# A nanobody against an MmcQ/YjbR family protein

The starting design is a 121-residue nanobody that lays all three CDRs and part of its framework against an MmcQ/YjbR family DNA-binding protein from Pseudomonadota. Structures and binding effects here are all computed predictions, and experiments might show something different.

Target: MDEPALRDCALAWPGVSAEIKWQDDLVFSVDAKMFCVLSVRGPQAGRVSFKVDDHRFLELTGQPGFAPAPYLARARWVQVSAPDALPGEQLRMFVRRSYELVRGKLSKRRQRELID

Starting design: QVQLQESGGGLVQPGGSLRLSCAASGFNFSDSFLYWVRQAPEKGLEWVSTIIPEKDRTYYADSVKGRFTVSRDNAKNTLYLQMNSLKPEDAAQYYCAKTDDDDDERKPIYRGQGTQVTVSS

The predicted pose of the binder on its target:
């Protein structure tokens, strides 16, 4: 899955927006709360970061190609160095789960409005 | 207050070694996610290494893997970076750093004044 495919997929989800932040990063947010960061230029270009479940963090960051996302490790974000090497739907599934985790921290009313 | 103070930088020839130290206070050191970052002139901050509290697992940028080792001494509240096989591209101001909490935001990191590493032939 590449940048255009990620945009097409994630922007279809309720409440999602995307914008460039920090000069180099395409940031996907639900209600202004980020859930996925794709580095689009610079030395990190091509890397993707997202939130994972607490219980999966140590498992995933022990695998090749996964690491704690810089500065976001305490929040249980991981970074994938070669997202195109992941099996077909796996990146989409990770990014969808991150969206759900971040959406789940919104107000209960807003969560109900965003359920698809 | 979070305080971080880096030391151990200096001038070294290519292939040489240095050990950086970071003295920390004002937070629960052993339970913290800690980072080494660096900044070369006219460049942004570059992430170098992370150590997490879970079994002190360590992670490295590709550019330093196999050459740098992060560790910490919880009894002394001190973070270390052992740098071996130094290259000219490793020359930078080095900082130890911490983020504040569990938020899903890239908040400003806490860091000290830094320590300069210079690699010259």
């Amino acid at each position: 899955m590449d940048e255009p495919a990620l945009r097409d997929c994630a922007l279809a989800w309720p409440g999602v927006s995307a914008e460039i932040k920090w000069q180099d990063d395409l940031v996907f947010s639900v209600d202004a709360k980020m859930f996925c960061v794709l580095s689009v230029r610079g030395p990190q270009a091509g890397r993707v970061s997202f939130k994972v479940d607490d219980h999966r963090f140590l498992e995933l960051t022990g695998q090749p190609g996964f690491a704690p996302a810089p500065y976001l490790a305490r929040a249980r974000w991981v970074q994938v160095s070669a997202p195109d090497a992941l099996p077909g739907e796996q990146l989409r599934m990770f990014v969808r789960r991150s969206y759900e985790l971040v959406r789940g921290k919104l107000s209960k009313r807003r969560q109900r409005e965003l359920i698809d | 207050q979070v305080q971080l103070q880096e030391s151990g930088g200096g001038l070294v020839q290519p292939g040489g070694s240095l050990r950086l130290s970071c003295a920390a206070s004002g937070f629960n050191f052993s339970d913290s996610f800690l980072y080494w970052v660096r900044q070369a002139p006219e460049k942004g901050l570059e992430w170098v290494s992370t150590i997490i509290p879970e079994k002190d697992r360590t992670y490295y940028a590709d550019s330093v893997k196999g050459r740098f080792t992060v560790s910490r001494d919880n009894a002394k509240n001190t973070l270390y970076l052992q740098m071996n096989s130094l290259k000219p591209e490793d020359a930078a101001q080095y900082y130890c750093a911490k983020t504040d909490d569990d938020d899903d935001e890239r908040k400003p990191i806490y860091r000290g004044q830094g320590t300069q590493v210079t690699v010259s032939s």

Numbering runs sequentially along each chain and follows no antibody scheme. At the centre, the binder's Y35, V37, T99 and I109 surround target Y71, while binder W47 rests on target P70 and binder F33 on target A73 and R74. On one side, CDR2 covers the target helix bearing L58 and T61. On the other, a very acidic CDR3 reaches the target's K33, K51 and K105. Each step edits the baseline, meaning the best design so far.

## CDR3, CDR1 and the target's basic residues

Step 1. With D101P, D103L and I109L, predicted binding weakens. Binder P101 settles against target R74, but L103 only grazes target M34 and A75, and L109 gives up the isoleucine's contact with target Y71. The unedited binder D104 also loses its salt bridge to target K51 and hydrogen bond to W77. Stripping acids from this loop may suit its basic surroundings poorly, and the starting design stays.

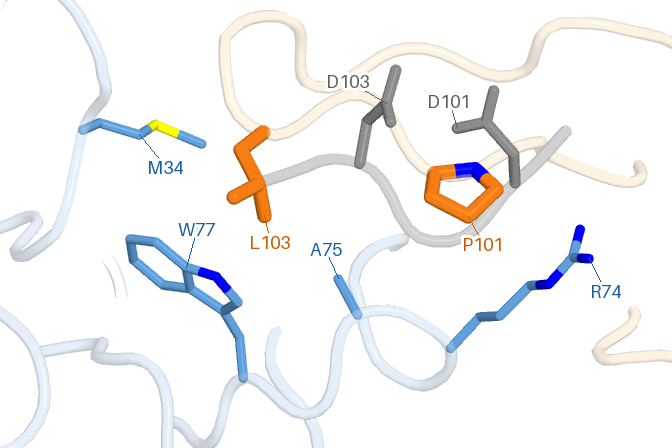
D101P and D103L, with old side chains in gray, new ones in orange, and target M34, R74, A75 and W77 in blue. Throughout, dashed lines are the polar contacts of just the one model drawn; the discussion ignores those that don't recur across predictions.

Step 2. Once F33Y and E105R are introduced, the nanobody is predicted to bind more tightly. Binder Y33 keeps the ring against target A73 and R74 and adds a hydrogen bond to target R76. Binder R105 forfeits the glutamate's salt bridge to target K33, while binder D101 gains one to target R74. The added hydroxyl is an attractive explanation, though neither edit is isolated. Both enter the baseline.

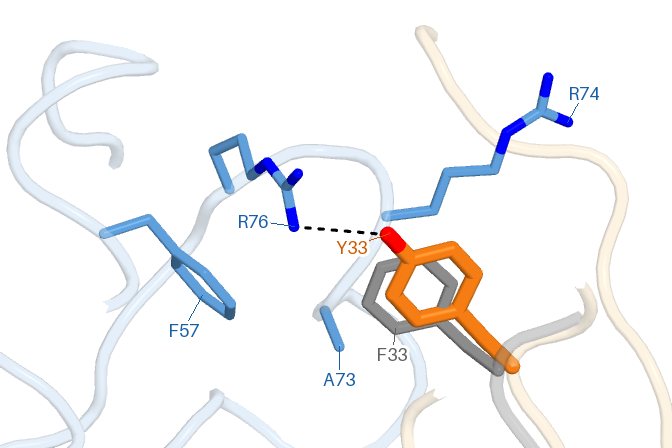
F33Y beside target F57, A73, R74 and R76.

Step 3. Bearing Y35R, Y59W and D102N, the binder is expected to bind far less strongly. In the baseline, Y35 lies against target Y71 and hydrogen-bonds to its backbone, Y59 covers target A67 and P68, and D102 hardly reaches target R74. The variant cannot be placed reliably on the target, so there are no new contacts to explain the result. The edits are dropped.

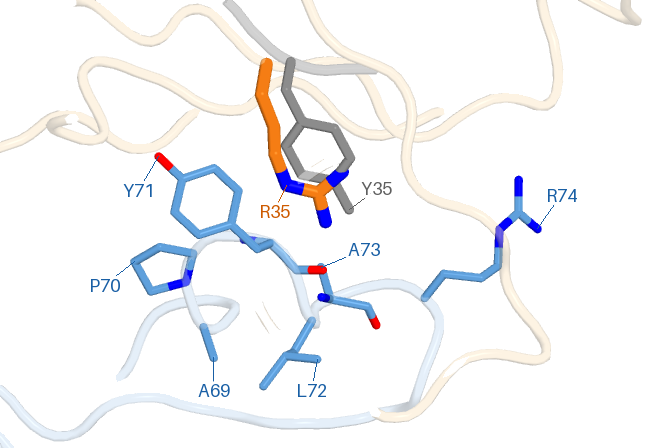
Y35R with the target stretch from A69 to R74.

## The patch around target W22 and M34

Step 4. With D102Q and R106V, modelled binding weakens. Binder R106 lies across target W22 and M34 and pairs with target D25, whereas valine retains only the M34 contact. Binder position 102 goes from marginal contact to none that persists. A short, branched side chain probably covers this patch less well, and the baseline stands.

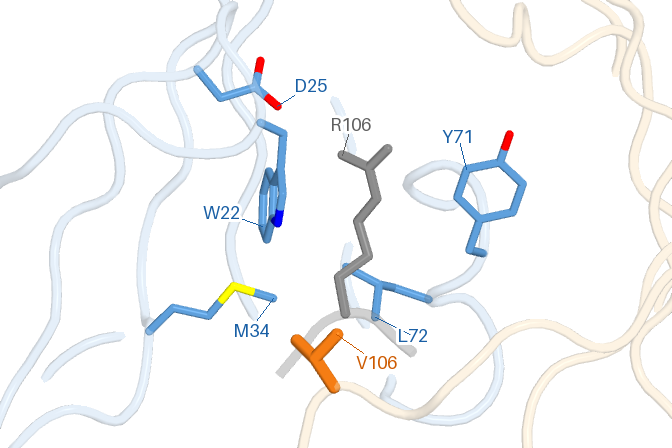
R106V among target W22, D25, M34, Y71 and L72.

Step 5. Once T99D, D100G and R106P are in place, the design becomes a tighter binder in the prediction. Binder D99 packs against target Y71, which the threonine only brushed, and hydrogen-bonds to the backbone of target R74. Binder P106 loses the salt bridge to target D25 but, unlike valine, keeps both W22 and M34. Binder D103 gains a hydrogen bond to target W77, and Y59 one to the target's T61 backbone. The new glycine makes little contact, though it may help the loop turn. All three edits are carried forward.

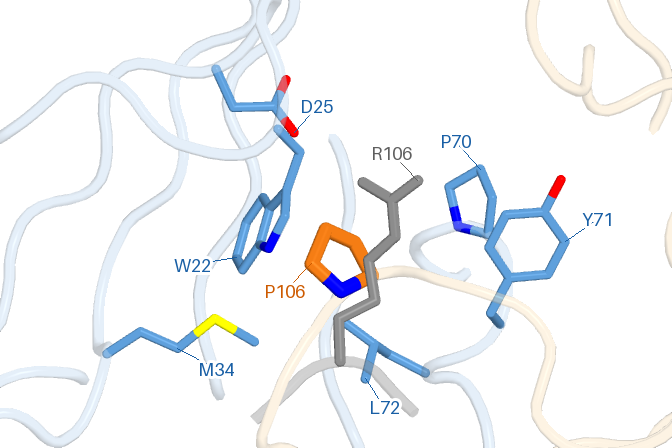
R106P with target W22, D25, M34 and P70 to L72.

Step 6. Bearing Y59F and P106M, the binder is predicted to hold the target less strongly. Binder F59 still covers target A67 and P68 but, lacking the hydroxyl, lets go of target T61. Binder M106 keeps target W22 and exchanges M34 for L72. The hydrogen bonds from binder D99 to target R74 and binder D103 to target W77 also go, suggesting that proline helps shape CDR3. Neither edit is kept.

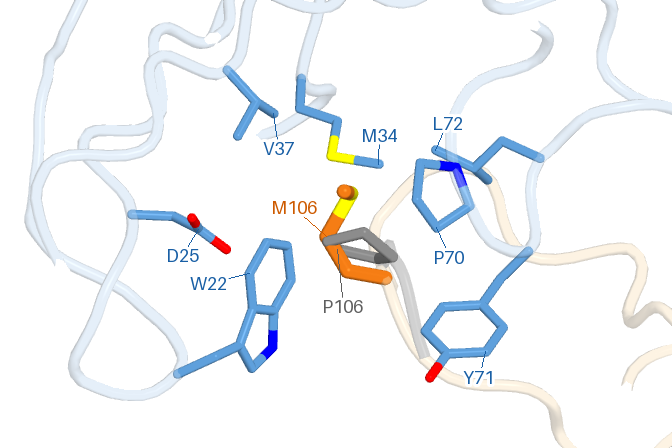
P106M near target W22, D25, M34, V37 and L72.

## CDR2 and the CDR3 loop

Step 7. With E54I, R57M and P108F, computed binding weakens sharply. Binder I54 still touches target L58 but cannot make the glutamate's salt bridge to target R76. Binder M57 loses the arginine's hydrogen bond to the target's L58 backbone, and F108 leaves target Y71, where the proline sat. Both CDR2 and the centre lose contacts, so the cost cannot be pinned on one edit. The baseline is unchanged.

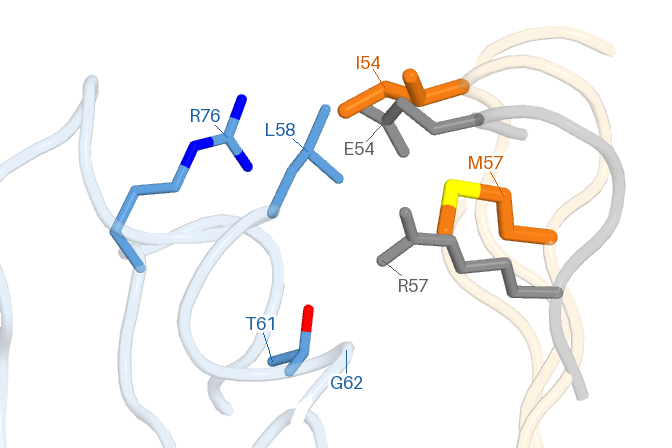
R57M and E54I beside target L58, T61, G62 and R76.

Step 8. Once D104N and P108R are introduced, the nanobody is modelled as a weaker binder. Its position 104 is peripheral before and after, whereas R108 loses the proline's packing against target Y71. Binder W47 also leaves that tyrosine, and binder D103 loses its polar links to target K51 and W77. The disturbance appears to spread along the loop, and both edits are discarded.

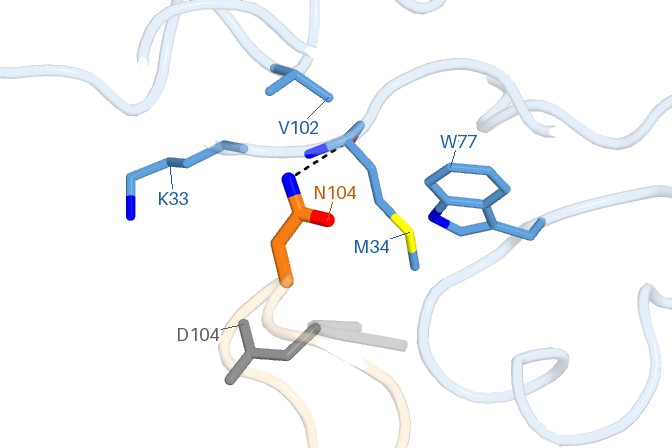
D104N with target K33, M34, W77 and V102.

Step 9. Bearing R57N and P108Y, the binder is expected to bind much less strongly. Binder Y108 does keep contact with target Y71, but N57 loses the hydrogen bond to the target's L58 backbone, presumably because asparagine lacks arginine's reach. The hydrogen bonds from binder Y59 to target T61 and binder D103 to target W77 disappear too. The baseline remains.

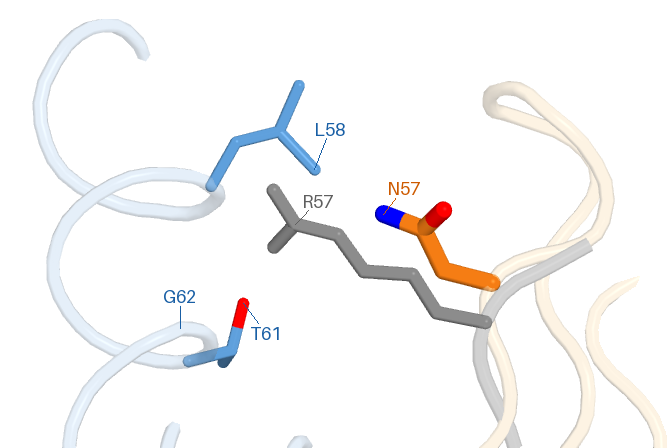
R57N next to target L58, T61 and G62.

Step 10. With G100Q, R105I and P108W, predicted binding falls. In the baseline, binder R105 rests on target W22; isoleucine merely skims target M34. Binder Q100 adds only a glancing contact with target Y71, and W108 fails to take over the proline's place there. Extra hydrophobic bulk seems to buy nothing when it is not presented to the target. None of these edits is retained.

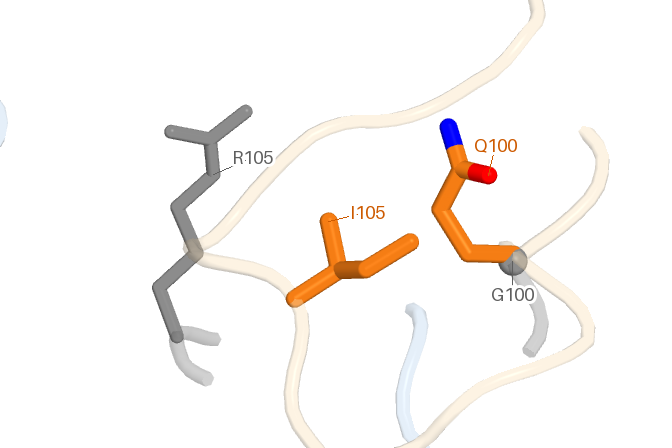
R105I and G100Q, with the old binder laid onto the new pose and no target residue near enough to draw.

Step 11. Once R57N and D103E are made, the design is computed to be a weaker binder. Binder E103 keeps the salt bridge to target K51 and hydrogen bond to W77, and adds a bridge to target K105, although it no longer packs against the tryptophan. Binder N57 again loses the backbone of target L58, and Y59 that of target T61. The CDR2 losses are the likelier cause, and the baseline holds.

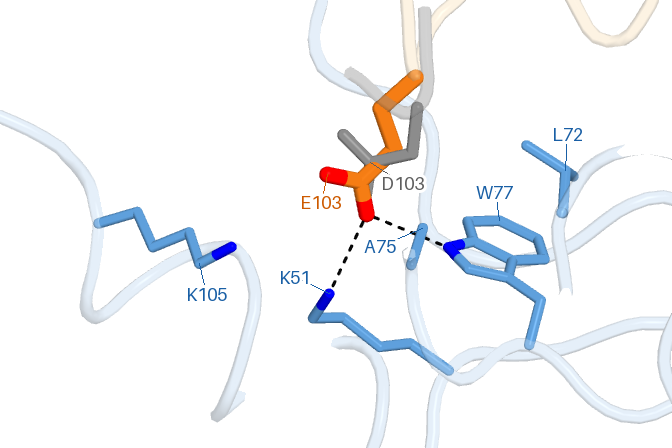
D103E among target K51, L72, A75, W77 and K105.

Step 12. Bearing I52V, D104S and P108R, the binder has a much lower predicted affinity. Its position 52 makes only slight contact with either side chain, and S104 gains packing against target K33. Binder R108, however, again misses target Y71, as does binder W47, and the hydrogen bonds to target T61's backbone and to W77 are lost. Replacing the proline looks costly, though the other edits may add to the damage. All three are set aside.

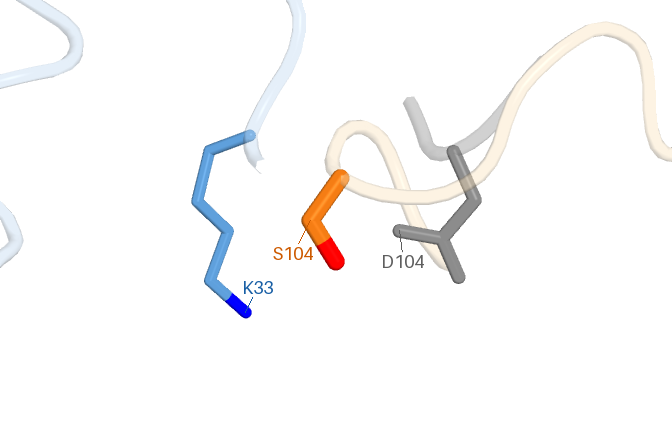
D104S beside target K33.

Step 13. With K55G, R57N and R105E, modelled binding drops steeply. Binder K55 has no lasting target contact in the baseline, but R57 holds the backbone of target L58 and R105 lies on target W22. All three edits remove positive charge. No dependable arrangement of the complex emerges, so the cause stays open and the baseline is kept.

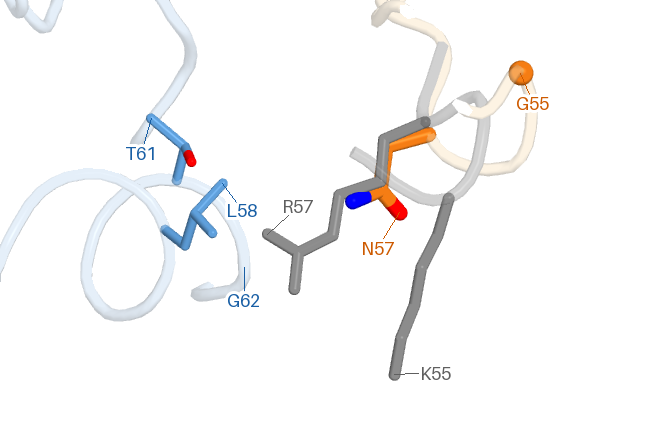
R57N and K55G near target L58, T61 and G62, with the variant laid onto the earlier design's pose.

## The base and tip of CDR3

Step 14. Once E54W and D99E are introduced, the nanobody is predicted to be a far weaker binder. Its W54 stays on target L58 without the salt bridge to R76. Binder E99 actually adds contacts, reaching target L72 and the A73 backbone, but binder Y35 loses that same backbone and D103 loses its bridge to target K51. The longer acid may displace its neighbours, or the tryptophan may be too bulky. Neither is adopted.

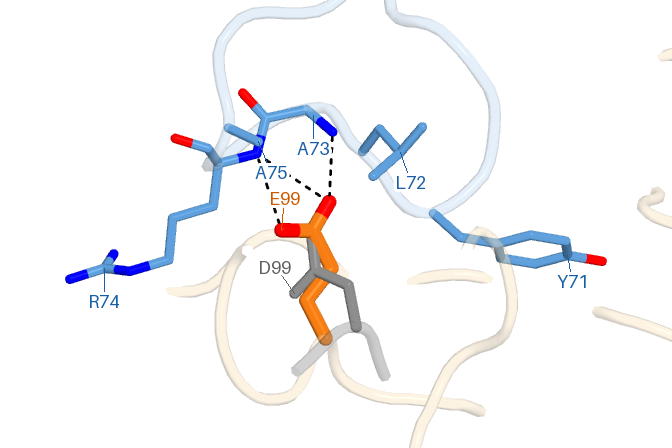
D99E along target residues Y71 to A75.

Step 15. Bearing D99T and P108L, the binder is computed to bind less strongly. The restored threonine still meets target Y71 but lacks the aspartate's hydrogen bond to the target's R74 backbone. Binder L108 loses target Y71 altogether. This fits a preference for a short acid at binder position 99 and proline at 108, without separating the two. The baseline keeps both.

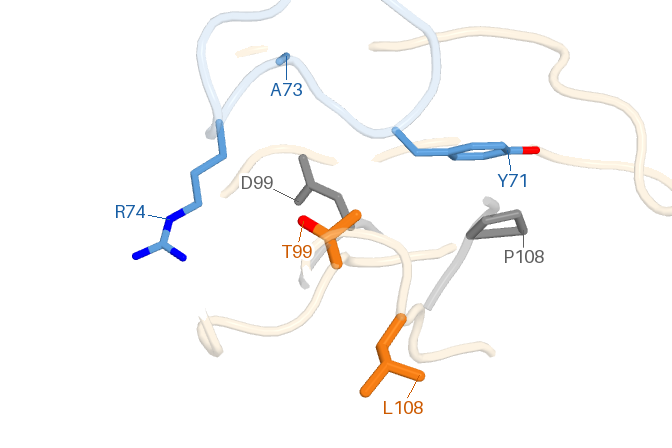
D99T and P108L with target Y71, A73 and R74.

Step 16. With R57N, R105K and P106D, expected binding weakens greatly. Binder N57 once more loses the backbone of target L58, and the lysine at binder position 105 slips off target W22. Binder D106 keeps that tryptophan and pairs with target K21, but gives up target M34. The new salt bridge apparently cannot make up for losses on both flanks, and the edits are dropped.

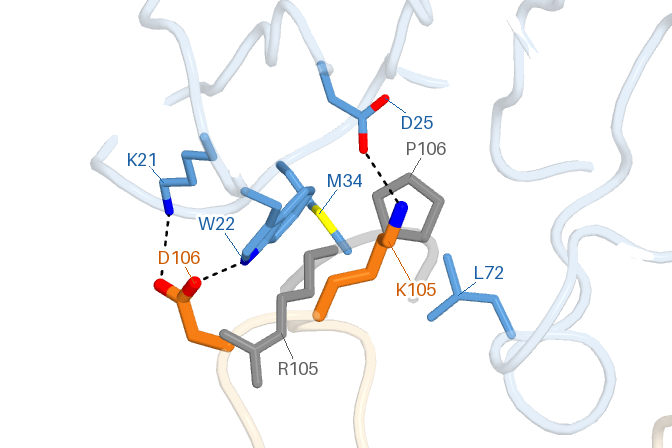
P106D and R105K near target K21, W22, D25, M34 and L72, with the old binder laid onto the new pose.

## The site around target Y71 and its flanks

Step 17. Once Y35T and D104S are in place, the design is predicted to be a tighter binder. Its T35 keeps target Y71 but gives up the tyrosine's contacts with target P70 and the A73 backbone. Binder D99 takes over that backbone, A97 now meets target Y71, and the backbone of binder W47 hydrogen-bonds to target Q44. Binder K98 also no longer sits close to the like-charged target R74. The smaller residue may let the target's tyrosine seat better, though binder S104, despite its faint contacts, could contribute. Both edits join the baseline.

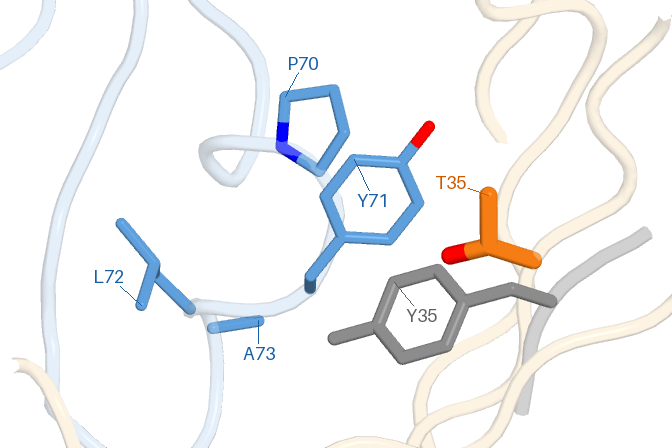
Y35T against target P70, Y71, L72 and A73.

Step 18. Bearing E54I and R105F, the binder binds with about the same predicted strength. Its I54 keeps target L58 and F105 keeps target W22, while the salt bridge to target R76 and binder Y59's hydrogen bond to the target's T61 backbone are lost. Packing may matter more than charge at these sites, or a gain may offset a loss. The baseline stays as it is.

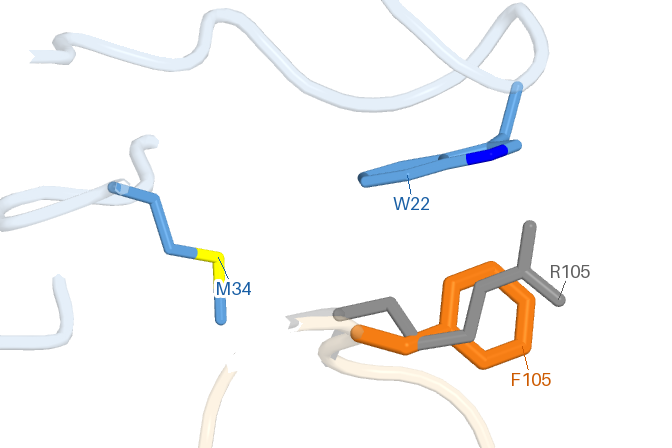
R105F beside target W22 and M34.

Step 19. With T35Y, D103P and P108L, computed binding weakens severely. The returning tyrosine hydrogen-bonds to the backbone of target L72 and A73, but the contacts that binder W47, A97 and D99 gained in step 17 are undone. Binder P103 touches target W77 without the aspartate's hydrogen bond or its salt bridge to target K51, and L108 again leaves target Y71. Any of the three could contribute, and none is kept.

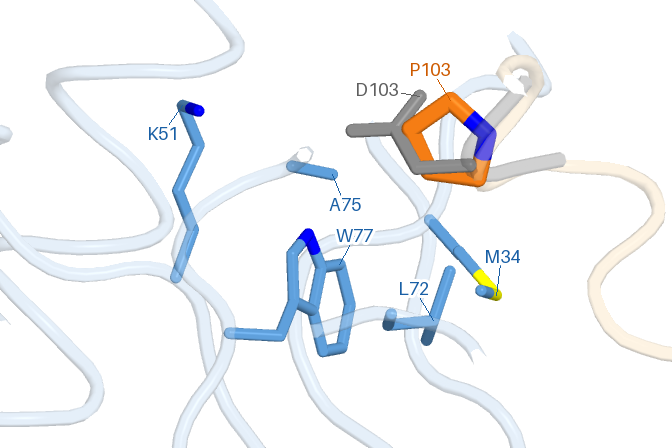
D103P among target M34, K51, L72, A75 and W77.

## The interface as a whole

The best design is the one from step 17, predicted to bind far better than the start and with a confidently modelled interface. It carries F33Y, Y35T, T99D, D100G, D104S, E105R and R106P.

Final design: QVQLQESGGGLVQPGGSLRLSCAASGFNFSDSYLTWVRQAPEKGLEWVSTIIPEKDRTYYADSVKGRFTVSRDNAKNTLYLQMNSLKPEDAAQYYCAKDGDDDSRPKPIYRGQGTQVTVSS

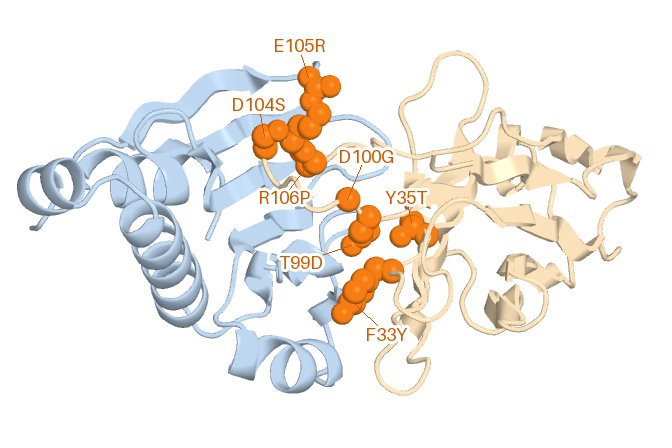
The final complex, with the target in pale blue, the binder in pale orange and side chains that differ from the start as orange spheres.

Because edits always come in groups, preferences at single positions are inferences. At the centre, the predictions favor compact binder side chains around target Y71: T35, V37, A97 and P108. Beside them, binder D99 holds the backbone of target A73 and R74, D101 pairs with target R74, and Y33 supplies both a ring for packing and a hydroxyl for target R76.

Along the target's L58 and T61 helix, they favor long hydrogen-bond donors, namely binder R57 and Y59. Binder position 54 packs against target L58, and its charge appears negotiable. On the other flank, they favor an acid at binder position 103 for target K51 and W77, proline at 106 against target W22 and M34, and a side chain at 105, such as arginine or phenylalanine, that can lie on that same W22.

The changes to avoid are replacing binder R57 or P108 and removing the acid at 103, since every variant that does so is predicted to bind more weakly. Larger side chains and added salt bridges are no guarantee either: the predictions favor edits that leave the surrounding packing and backbone hydrogen bonds intact or replace them with new ones.